The target is a DUF222 domain-containing protein from Actinophytocola sp.

Target sequence: MRKAFDLDTLPGGKHLAAVIEIATRIRRDHAHLLDEIAELEHAQTAQFAGYSSLPVLLAEVLHIARNDATRMVSQSELVAETVTPIGYTAPAKLPKVREALHEGALDAKHVDAIAKVVKEVPNWARYEHRDLVETTLTDTARVCSPQVVAKHGQTLLAHINTDETNPKLEDE

Starting binder: SSHLTKEERKAIIKDLEAILKVINAKARKVRSKIGAVKKEVAKNGGETPEQSKALSDLNAELAALEDEMVAIFHGIFANM

In silico complex, binder last:
């Protein structure tokens, strides 16, 4: 989707513009949904409603598969702000992803692709490289599919893993 | 350019990787300086105005180096 075209002259361009606008609105609403899910987790709403977990509650009330509910809760834990035990709001675990998601720039699958790569940054590479990875892949995700993000993520990991203590990077 | 051969793109990636190594080395030095200041602050029970300014300057330098790294990776992606 990086090619430029004139929507005013493209046959069907009015409908393409509407698709982009509606998809952007859906993505922003999804970001807000994840924030509300995080609030449910903080409030322990599932437990007070008599459910064993938040994914079980969400699957029941939204009429979705348990796996989909679990994925939504996991995504909310990554991109929503959290309330600390002393009442302050802590920043999201993936704050760059959160920002892009609330702009309507990302699909939900971008969250999963970026999170997977961030998790795979080795502990010996210091936490600063996790911020670099997130920033770089979030920029990619604004203009590329989740599959391309994953591919670029593996390239980033390969460069991070150039330390001599990692034999997987030995050139042979 | 869209007219670059595969070999030319590989050479560009190699040059970008060399630049990335230099930037990484600079970032490691800046992170070490930040760590040293924070260790001294913790032992003394607070930041002096001089320490606060030093940390602000070092964090700005680190942020600039990290921005350069992002640009380098996007250059690598474009030539992959």
């Amino acid at each position: 989707m990086r090619k430029a075209f004139d929507l005013d002259t493209l046959p069907g361009g009015k409908h393409l513009a509407a698709v982009i606008e509606i998809a952007t609105r859906i993505r922003r609403d999804h970001a807000h949904l994840l924030d509300e899910i995080a609030e449910l987790e903080h409030a322990q709403t599932a437990q007070f409603a008599g459910y064993s977990s938040l994914p079980v509650l969400l699957a029941e009330v939204l009429h979705i598969a348990r796996n989909d509910a679990t994925r939504m809760v996991s995504q909310s834990e990554l991109v929503a702000e959290t309330v600390t035990p002393i009442g302050y709001t802590a920043p999201a675990k993936l704050p760059k992803v959160r920002e892009a998601l609330h702009e309507g720039a990302l699909d939900a699958k971008h969250v999963d692709a970026i999170a997977k790569v961030v998790k795979e940054v080795p502990n010996w590479a210091r936490y600063e490289h996790r911020d670099l990875v997130e920033t770089t892949l979030t920029d990619t995700a604004r203009v590329c599919s989740p599959q391309v993000v994953a591919k670029h993520g593996q390239t980033l990991l390969a460069h991070i893993n150039t330390d001599e203590t990692n034999p997987k990077l030995e050139d042979e | 350019s869209s007219h670059l051969t595969k070999e030319e793109r590989k050479a560009i990636i190699k040059d970008l990787e060399a630049i990335l190594k230099v930037i990484n080395a600079k970032a490691r030095k800046v992170r070490s300086k930040i760590g040293a200041v924070k260790k001294e602050v913790a032992k003394n029970g607070g930041e002096t105005p001089e320490q606060s300014k030093a940390l602000s300057d070092l964090n700005a330098e680190l942020a600039a180096l990290e921005d350069e790294m992002v640009a380098i990776f996007h250059g690598i992606f474009a030539n992959m």

Every structure and binding change described here is a computer prediction, not a measurement.

The first mutant carries p.Phe77Leu, in the binder's second helix, where the phenylalanine nestles among the target's Thr136, His152, Thr155 and Leu156. The substitution is predicted to impair binding, so the starting design remains the current lead. The mutant cannot be placed reliably on the target. Leucine is also hydrophobic, which suggests that the size and flat shape of the ring matter here.

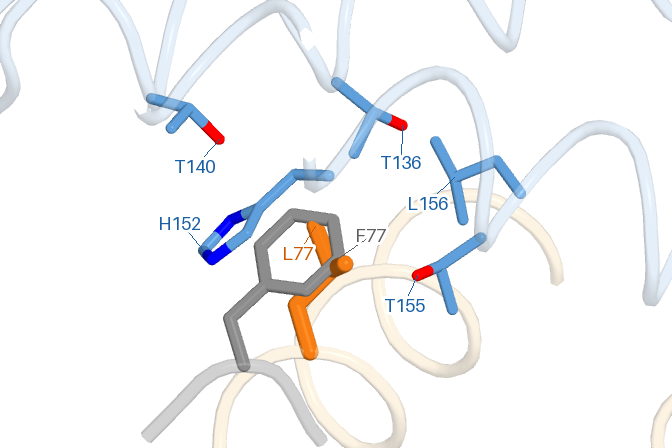
The p.Phe77Leu site, with the old side chain in gray, the new one in orange, and target residues including Thr136, His152, Thr155 and Leu156 in blue. The close-ups each come from a single predicted structure, whose polar contacts are dashed; only those that persist from model to model count as bonds in the text.

Next, p.Arg28Met is paired with p.Phe77Arg. Arg28, in the binder's first helix, has no consistent target partner, while Phe77 occupies the patch just described. This mutant comes out far behind in the prediction, with no dependable bound structure. Pushing a charge toward the target's Leu156 is a plausible cost, though the two substitutions cannot be judged separately.

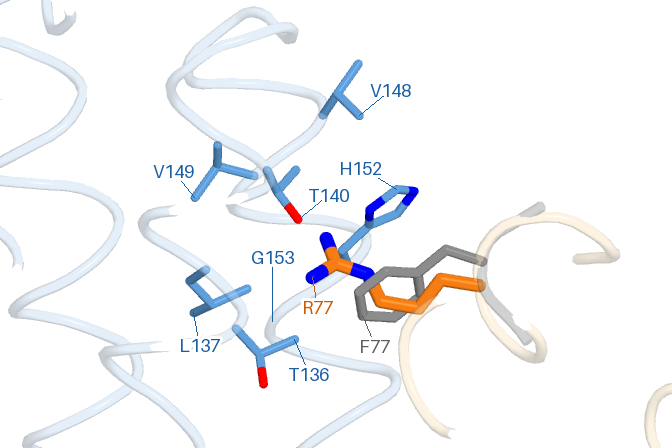
The p.Phe77Arg substitution, overlaid on the earlier design's pose, with target residues including Thr136, Thr140 and His152.

With p.Met69Lys, the change falls on a second-helix methionine that rests against the target's Leu132. Predicted binding is improved, and this becomes the current lead. Lysine keeps the Leu132 contact, presumably through the hydrocarbon part of its side chain. Its charge may suit the nearby acidic target residues, but the contacts themselves do not explain the gain.

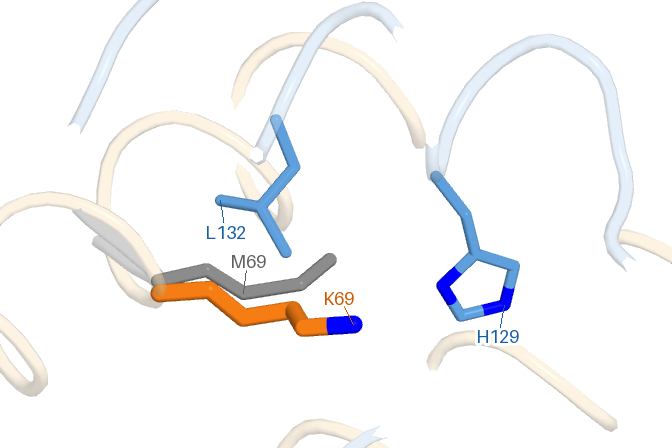
The p.Met69Lys substitution beside the target's His129 and Leu132.

At the same position, p.Lys69Tyr replaces the lysine lying against target Leu132 with an aromatic residue. Predicted binding is sharply reduced, and Lys69 stays. No trustworthy pose emerges. Since methionine and lysine both fit, this spot may accommodate a slender, flexible chain more easily than a broad ring.

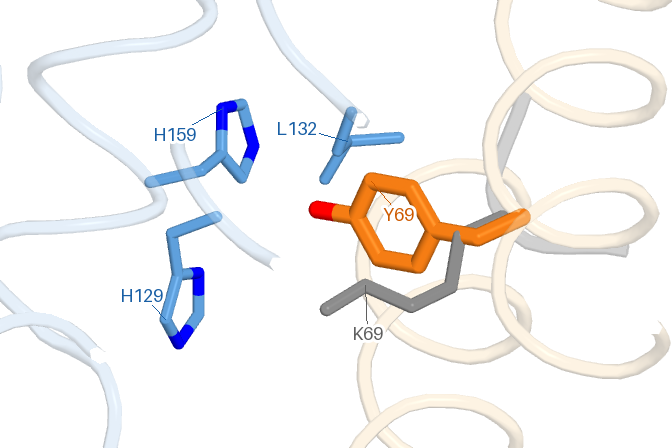
The p.Lys69Tyr substitution, superimposed on the earlier design's pose, with the target's His129, Leu132 and His159.

Two second-helix residues change together in p.His74Glu and p.Phe77Tyr. His74 touches the target's Thr136 and hydrogen-bonds to its Asp139, a helical turn from where Phe77 meets target His152 and Leu156. The pair is predicted to impair binding severely, and the bound arrangement is uncertain. Glutamate would probably repel Asp139, and tyrosine's hydroxyl may be hard to bury. Either could be responsible.

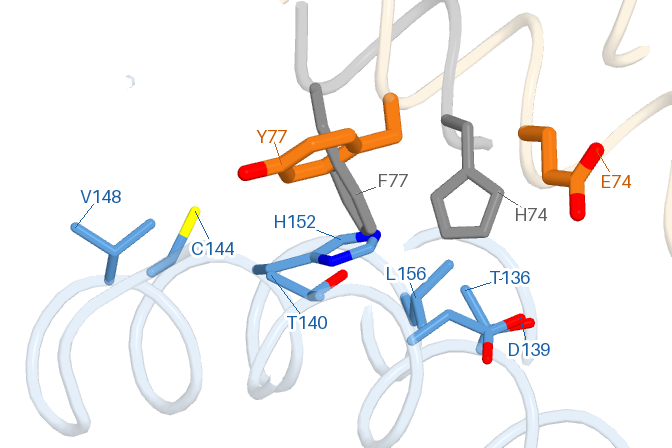
The p.His74Glu and p.Phe77Tyr substitutions, with target residues including Thr136, Asp139, His152 and Leu156.

The next mutant combines p.Lys29Val with p.Met80Gln. Lys29, in the first helix, makes no lasting target contact, while Met80, at the binder's tail, lies against the target's Lys151, His152 and Thr155. It comes out ahead in the prediction, and both substitutions are kept. Gln80 hydrogen-bonds to Thr155, and Val29 stays out of the interface. Elsewhere, binder Arg28 gains a salt bridge to target Asp163, as binder Arg31 loses one to target Glu128. A polar tail may suit this edge of the site, but the credit could also lie with those shifts.

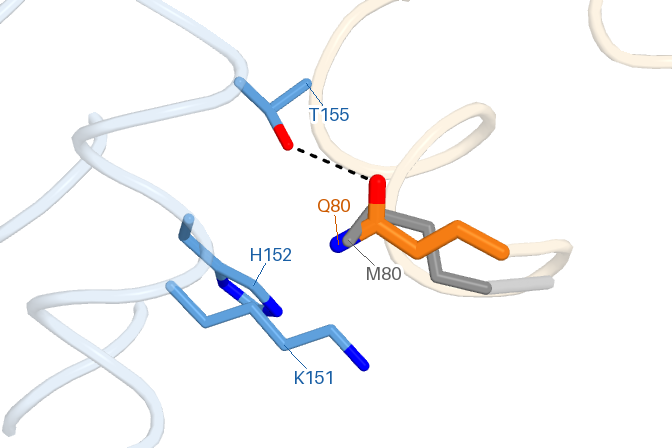
The p.Met80Gln substitution near the target's Lys151, His152 and Thr155.

Tyrosines enter the second helix through p.His74Tyr and p.Ile76Tyr. His74 contacts the target's Thr136 and Asp139, whereas Ile76 only grazes target Thr155 and His159. Predicted binding is greatly reduced relative to the current lead. With no reliable complex to inspect, reasonable guesses are the loss of histidine's hydrogen bond to Asp139 or crowding by the larger rings.

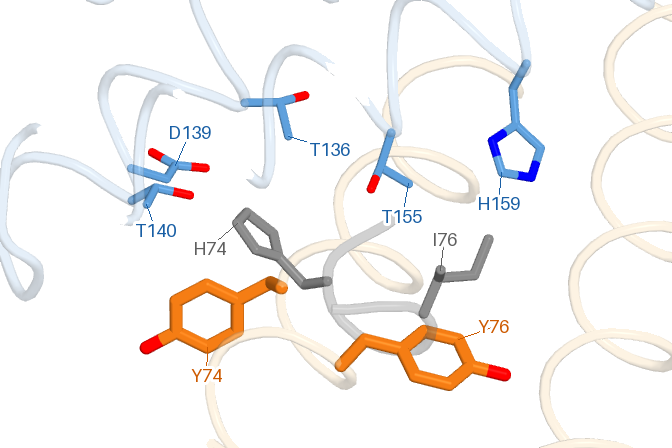
The p.His74Tyr and p.Ile76Tyr substitutions, laid over the earlier design's pose, with target residues including Thr136, Asp139, Thr155 and His159.

In the first helix, p.Leu20Trp, p.Arg28Glu and p.Ser32Lys arrive together. Leu20 leans on the target's His159, Arg28 forms salt bridges with target Asp163 and Glu164, and Ser32 has no regular partner. The mutant falls far behind in the prediction, and its position on the target is unresolved. Reversing a charge that faces an acidic loop is a likely problem, and tryptophan may be too bulky beside His159.

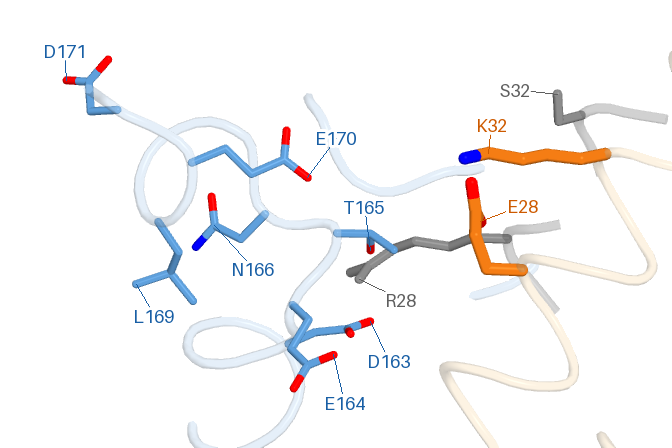
The p.Arg28Glu and p.Ser32Lys substitutions, with target residues including Asp163, Glu164 and Thr165.

Each helix takes a substitution in p.Arg31Tyr and p.Glu66Gln. Arg31 sits against the target's Glu128, and Glu66 brushes target Glu128 and Leu132. The combination is predicted to improve binding and becomes the current lead. Tyr31 contacts target Arg126 and Glu128, hydrogen-bonding to the latter. Gln66 hydrogen-bonds to the Glu128 backbone and to target Asp131, and rests on Leu132. Replacing an acid with a neutral amide probably eases repulsion while supplying a hydrogen-bond donor, although Tyr31 may contribute too. The gain comes despite binder Arg28 losing its salt bridge to target Asp163.

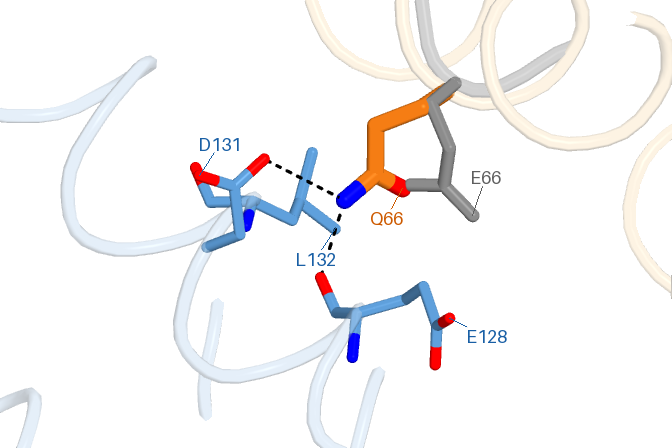
The p.Glu66Gln substitution beside the target's Glu128, Asp131 and Leu132.

Another mutant brings together p.Glu17Asn, p.Leu20Phe and p.Phe77Asn. In the first helix, Glu17 hydrogen-bonds to the target's His159 and Leu20 presses against it, while Phe77 fills its usual site around target Leu156. Predicted binding is much reduced, and no convincing pose is found. A small, polar asparagine seems a poor stand-in for the Phe77 ring, but the changes around His159 may add to the damage.

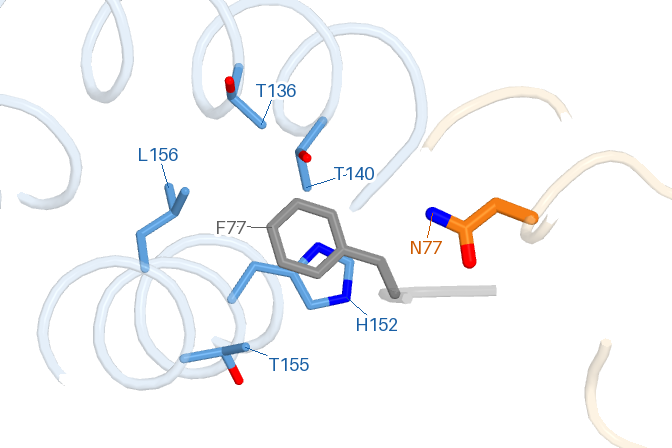
The p.Phe77Asn substitution, overlaid on the earlier design's pose, with target residues including Thr136, His152, Thr155 and Leu156.

Then come p.Ser1His, p.Leu62Lys and p.Asp67Glu. Of the old residues, only Leu62, in the second helix, consistently touches the target, at Glu128. This mutant comes out ahead in the prediction, so all three substitutions pass into the current lead. Lys62 still lies along Glu128 and now forms a salt bridge with it. His1 and Glu67 find no stable partners, and binder Asn24 loses contact with target Asp163. The new charge pair is the most plausible explanation, though it is not tested alone.

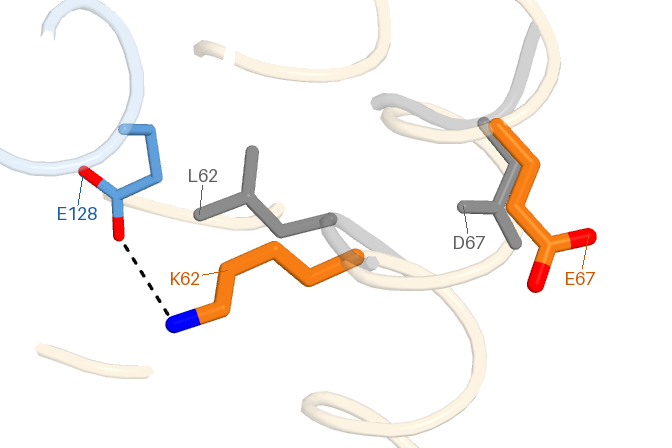
The p.Leu62Lys and p.Asp67Glu substitutions, shown with the target's Glu128.

Two aromatic residues are exchanged in p.Tyr31Met and p.Phe77Leu. Tyr31 contacts the target's Arg126 and Glu128, and Phe77 the target's Thr136, His152, Thr155 and Leu156. Together they are predicted to impair binding heavily. Met31 has no persistent contact, and Leu77 reaches only His152 and Thr155. Binder Ile76 also takes over from Leu20 against target His159. Losing the rings appears to thin the packing at both ends of the interface.

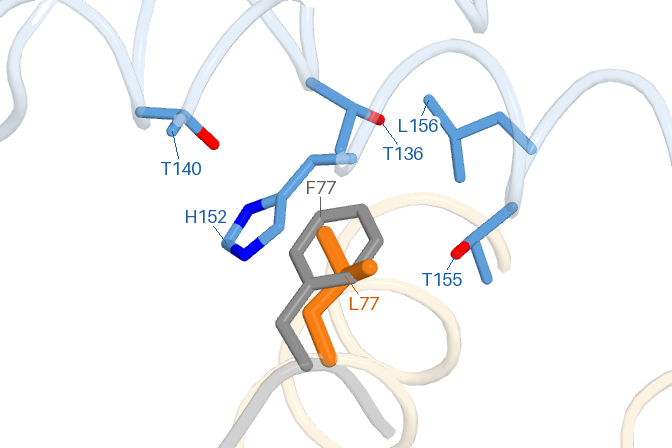
The p.Phe77Leu substitution among target residues including Thr136, His152, Thr155 and Leu156.

The pair p.Glu17Leu and p.Gln80Tyr alters residues that hydrogen-bond to the target's His159 and Thr155, respectively. In the prediction, it lands far behind the current lead. Leu17 only skims His159, while Tyr80 both hydrogen-bonds to Thr155 and rests against it. These modest changes in contact do not readily explain so large a drop.

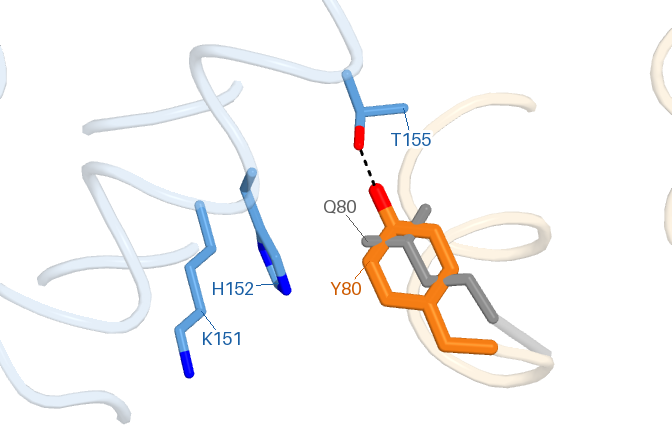
The p.Gln80Tyr substitution near the target's Lys151, His152 and Thr155.

Back in the second helix, p.Lys62Ser accompanies p.Gln66Met. Lys62 holds the salt bridge to target Glu128, and Gln66 hydrogen-bonds to that residue's backbone and to target Asp131. Predicted binding is reduced. Ser62 no longer engages the target, and Met66 lies against Asp131 and Leu132 without hydrogen bonding. Nonpolar contact apparently cannot make up for the lost polar interactions on this acidic stretch.

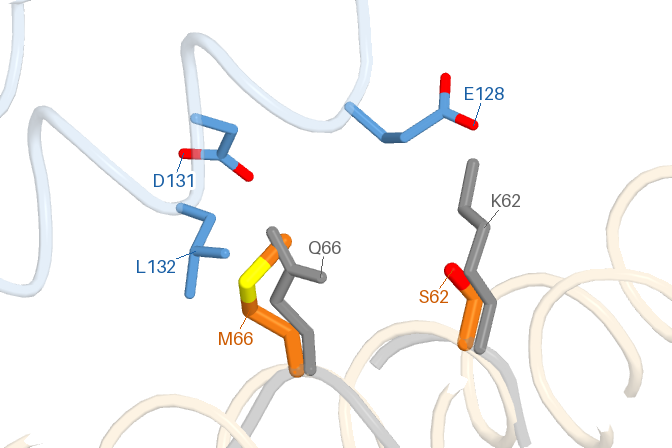
The p.Lys62Ser and p.Gln66Met substitutions beside the target's Glu128, Asp131 and Leu132.

On its own, p.Glu17Thr shortens the first-helix side chain that hydrogen-bonds to the target's His159. Predicted binding is essentially unchanged, and the current lead keeps Glu17. Threonine simply sits against His159, which suggests that the hydrogen bond is dispensable when close packing takes its place.

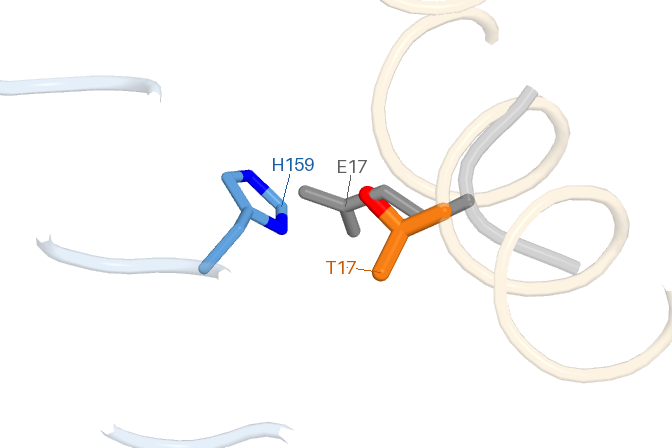
The p.Glu17Thr substitution next to the target's His159.

In the following mutant, p.Gln66Phe joins p.Phe77Leu. Gln66 bonds to the target's Glu128 backbone and Asp131, while Phe77 spans target Thr136, His152, Thr155 and Leu156. This one comes out far behind in the prediction. Phe66 contacts target Asp131, Leu132 and Thr135 without the hydrogen bonds, and Leu77 loses Thr136. Binder Lys62 lets go of Glu128, which gains a hydrogen bond from Tyr31 and a salt bridge from Lys69. At target His159, binder Glu17 gains packing as Leu20 loses it. A ring at position 66 does not seem to replace the one at 77.

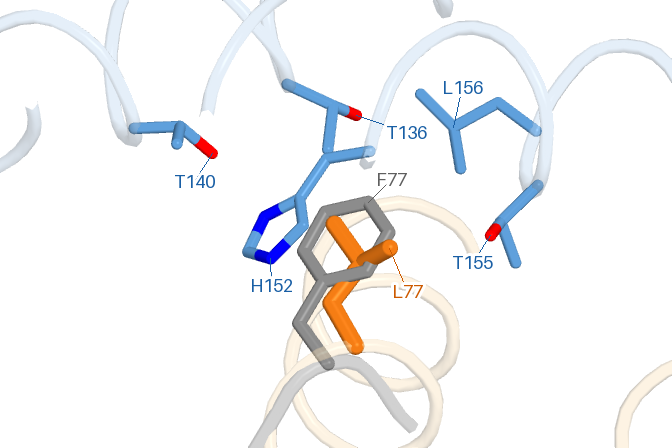
The p.Phe77Leu substitution, drawn with the target's Thr136, Thr140, His152, Thr155 and Leu156.

The substitutions p.Lys69Arg and p.Phe77Ser change the lysine on target Leu132 and the phenylalanine between target Thr136 and Leu156. They are predicted to impair binding substantially, and the model cannot settle on a bound structure. Arginine preserves the positive charge, so suspicion falls mainly on the small, polar serine, although arginine's own effect is unknown.

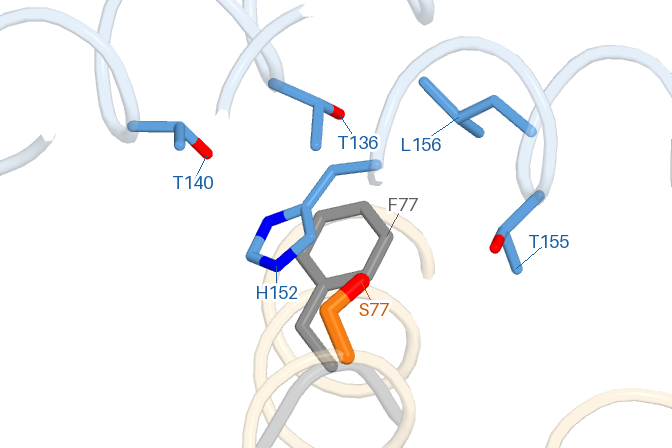
The p.Phe77Ser substitution among target residues including Thr136, His152, Thr155 and Leu156.

Another pairing is p.Arg28Asn with p.Val70Tyr. Arg28 now forms a salt bridge with the target's Glu164 and touches its Thr165, while Val70, in the second helix, meets target Thr135. Predicted binding is strongly reduced. The binder shifts, with Tyr70 hydrogen-bonding to target His129 and contacting Leu132, Val133 and Leu156, and Asn28 hardly reaching Glu164. Binder Glu17 and Leu20 leave target His159, binder Tyr31 trades target Arg126 for Asp163, and binder Arg9 approaches the like-charged target Arg2. Tyrosine may be too large for valine's place, and the lost salt bridge could make the shift easier.

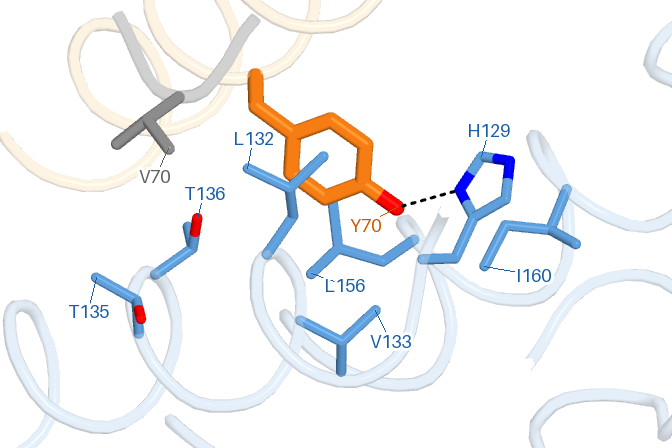
The p.Val70Tyr substitution, with target residues including His129, Leu132, Val133, Thr135 and Leu156.

The best design overall carries p.Ser1His, p.Lys29Val, p.Arg31Tyr, p.Leu62Lys, p.Glu66Gln, p.Asp67Glu, p.Met69Lys and p.Met80Gln. It comes out far ahead of the starting binder in the prediction, and its interface is modelled with confidence.

Final binder: HSHLTKEERKAIIKDLEAILKVINAKARVVYSKIGAVKKEVAKNGGETPEQSKALSDLNAEKAALQEEKVAIFHGIFANQ

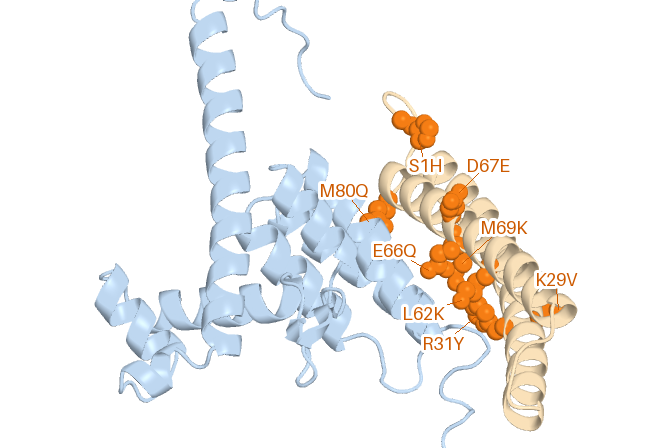
The whole final complex, with the target in pale blue, the binder in pale orange, and side chains that differ from the start as orange spheres.

Against this target, the predictions favor an aromatic core flanked by well-matched polar residues. Binder Phe77 fits among the target's Thr136, His152, Thr155 and Leu156, and every mutant that replaces it falls behind, though only leucine is tested alone. Binder Phe73, never varied, lies alongside on target Leu132, Leu156 and His159. Around them, the favored binder has His74 hydrogen-bonding to target Asp139, a compact Val70 on target Thr135, a flexible Lys69 on Leu132, and Leu20 on His159.

The target's acidic patches are predicted to prefer positive charges and hydrogen-bond donors. Binder Lys62 and Gln66 serve target Glu128 and Asp131, with Tyr31 packed close by, and binder Arg28 pairs with target Glu164. At the tail, Gln80 offers a hydrogen bond to target Thr155. These preferences come from combined substitutions, so each is less certain individually. Binder position 17 accepts either glutamate or threonine.

The predictions argue against shrinking Phe77 or making it polar, against acidic residues at binder positions 28, 66 and 74, and against bulky rings at positions 20, 69, 70 and 74, with the most direct evidence at 69 and 77.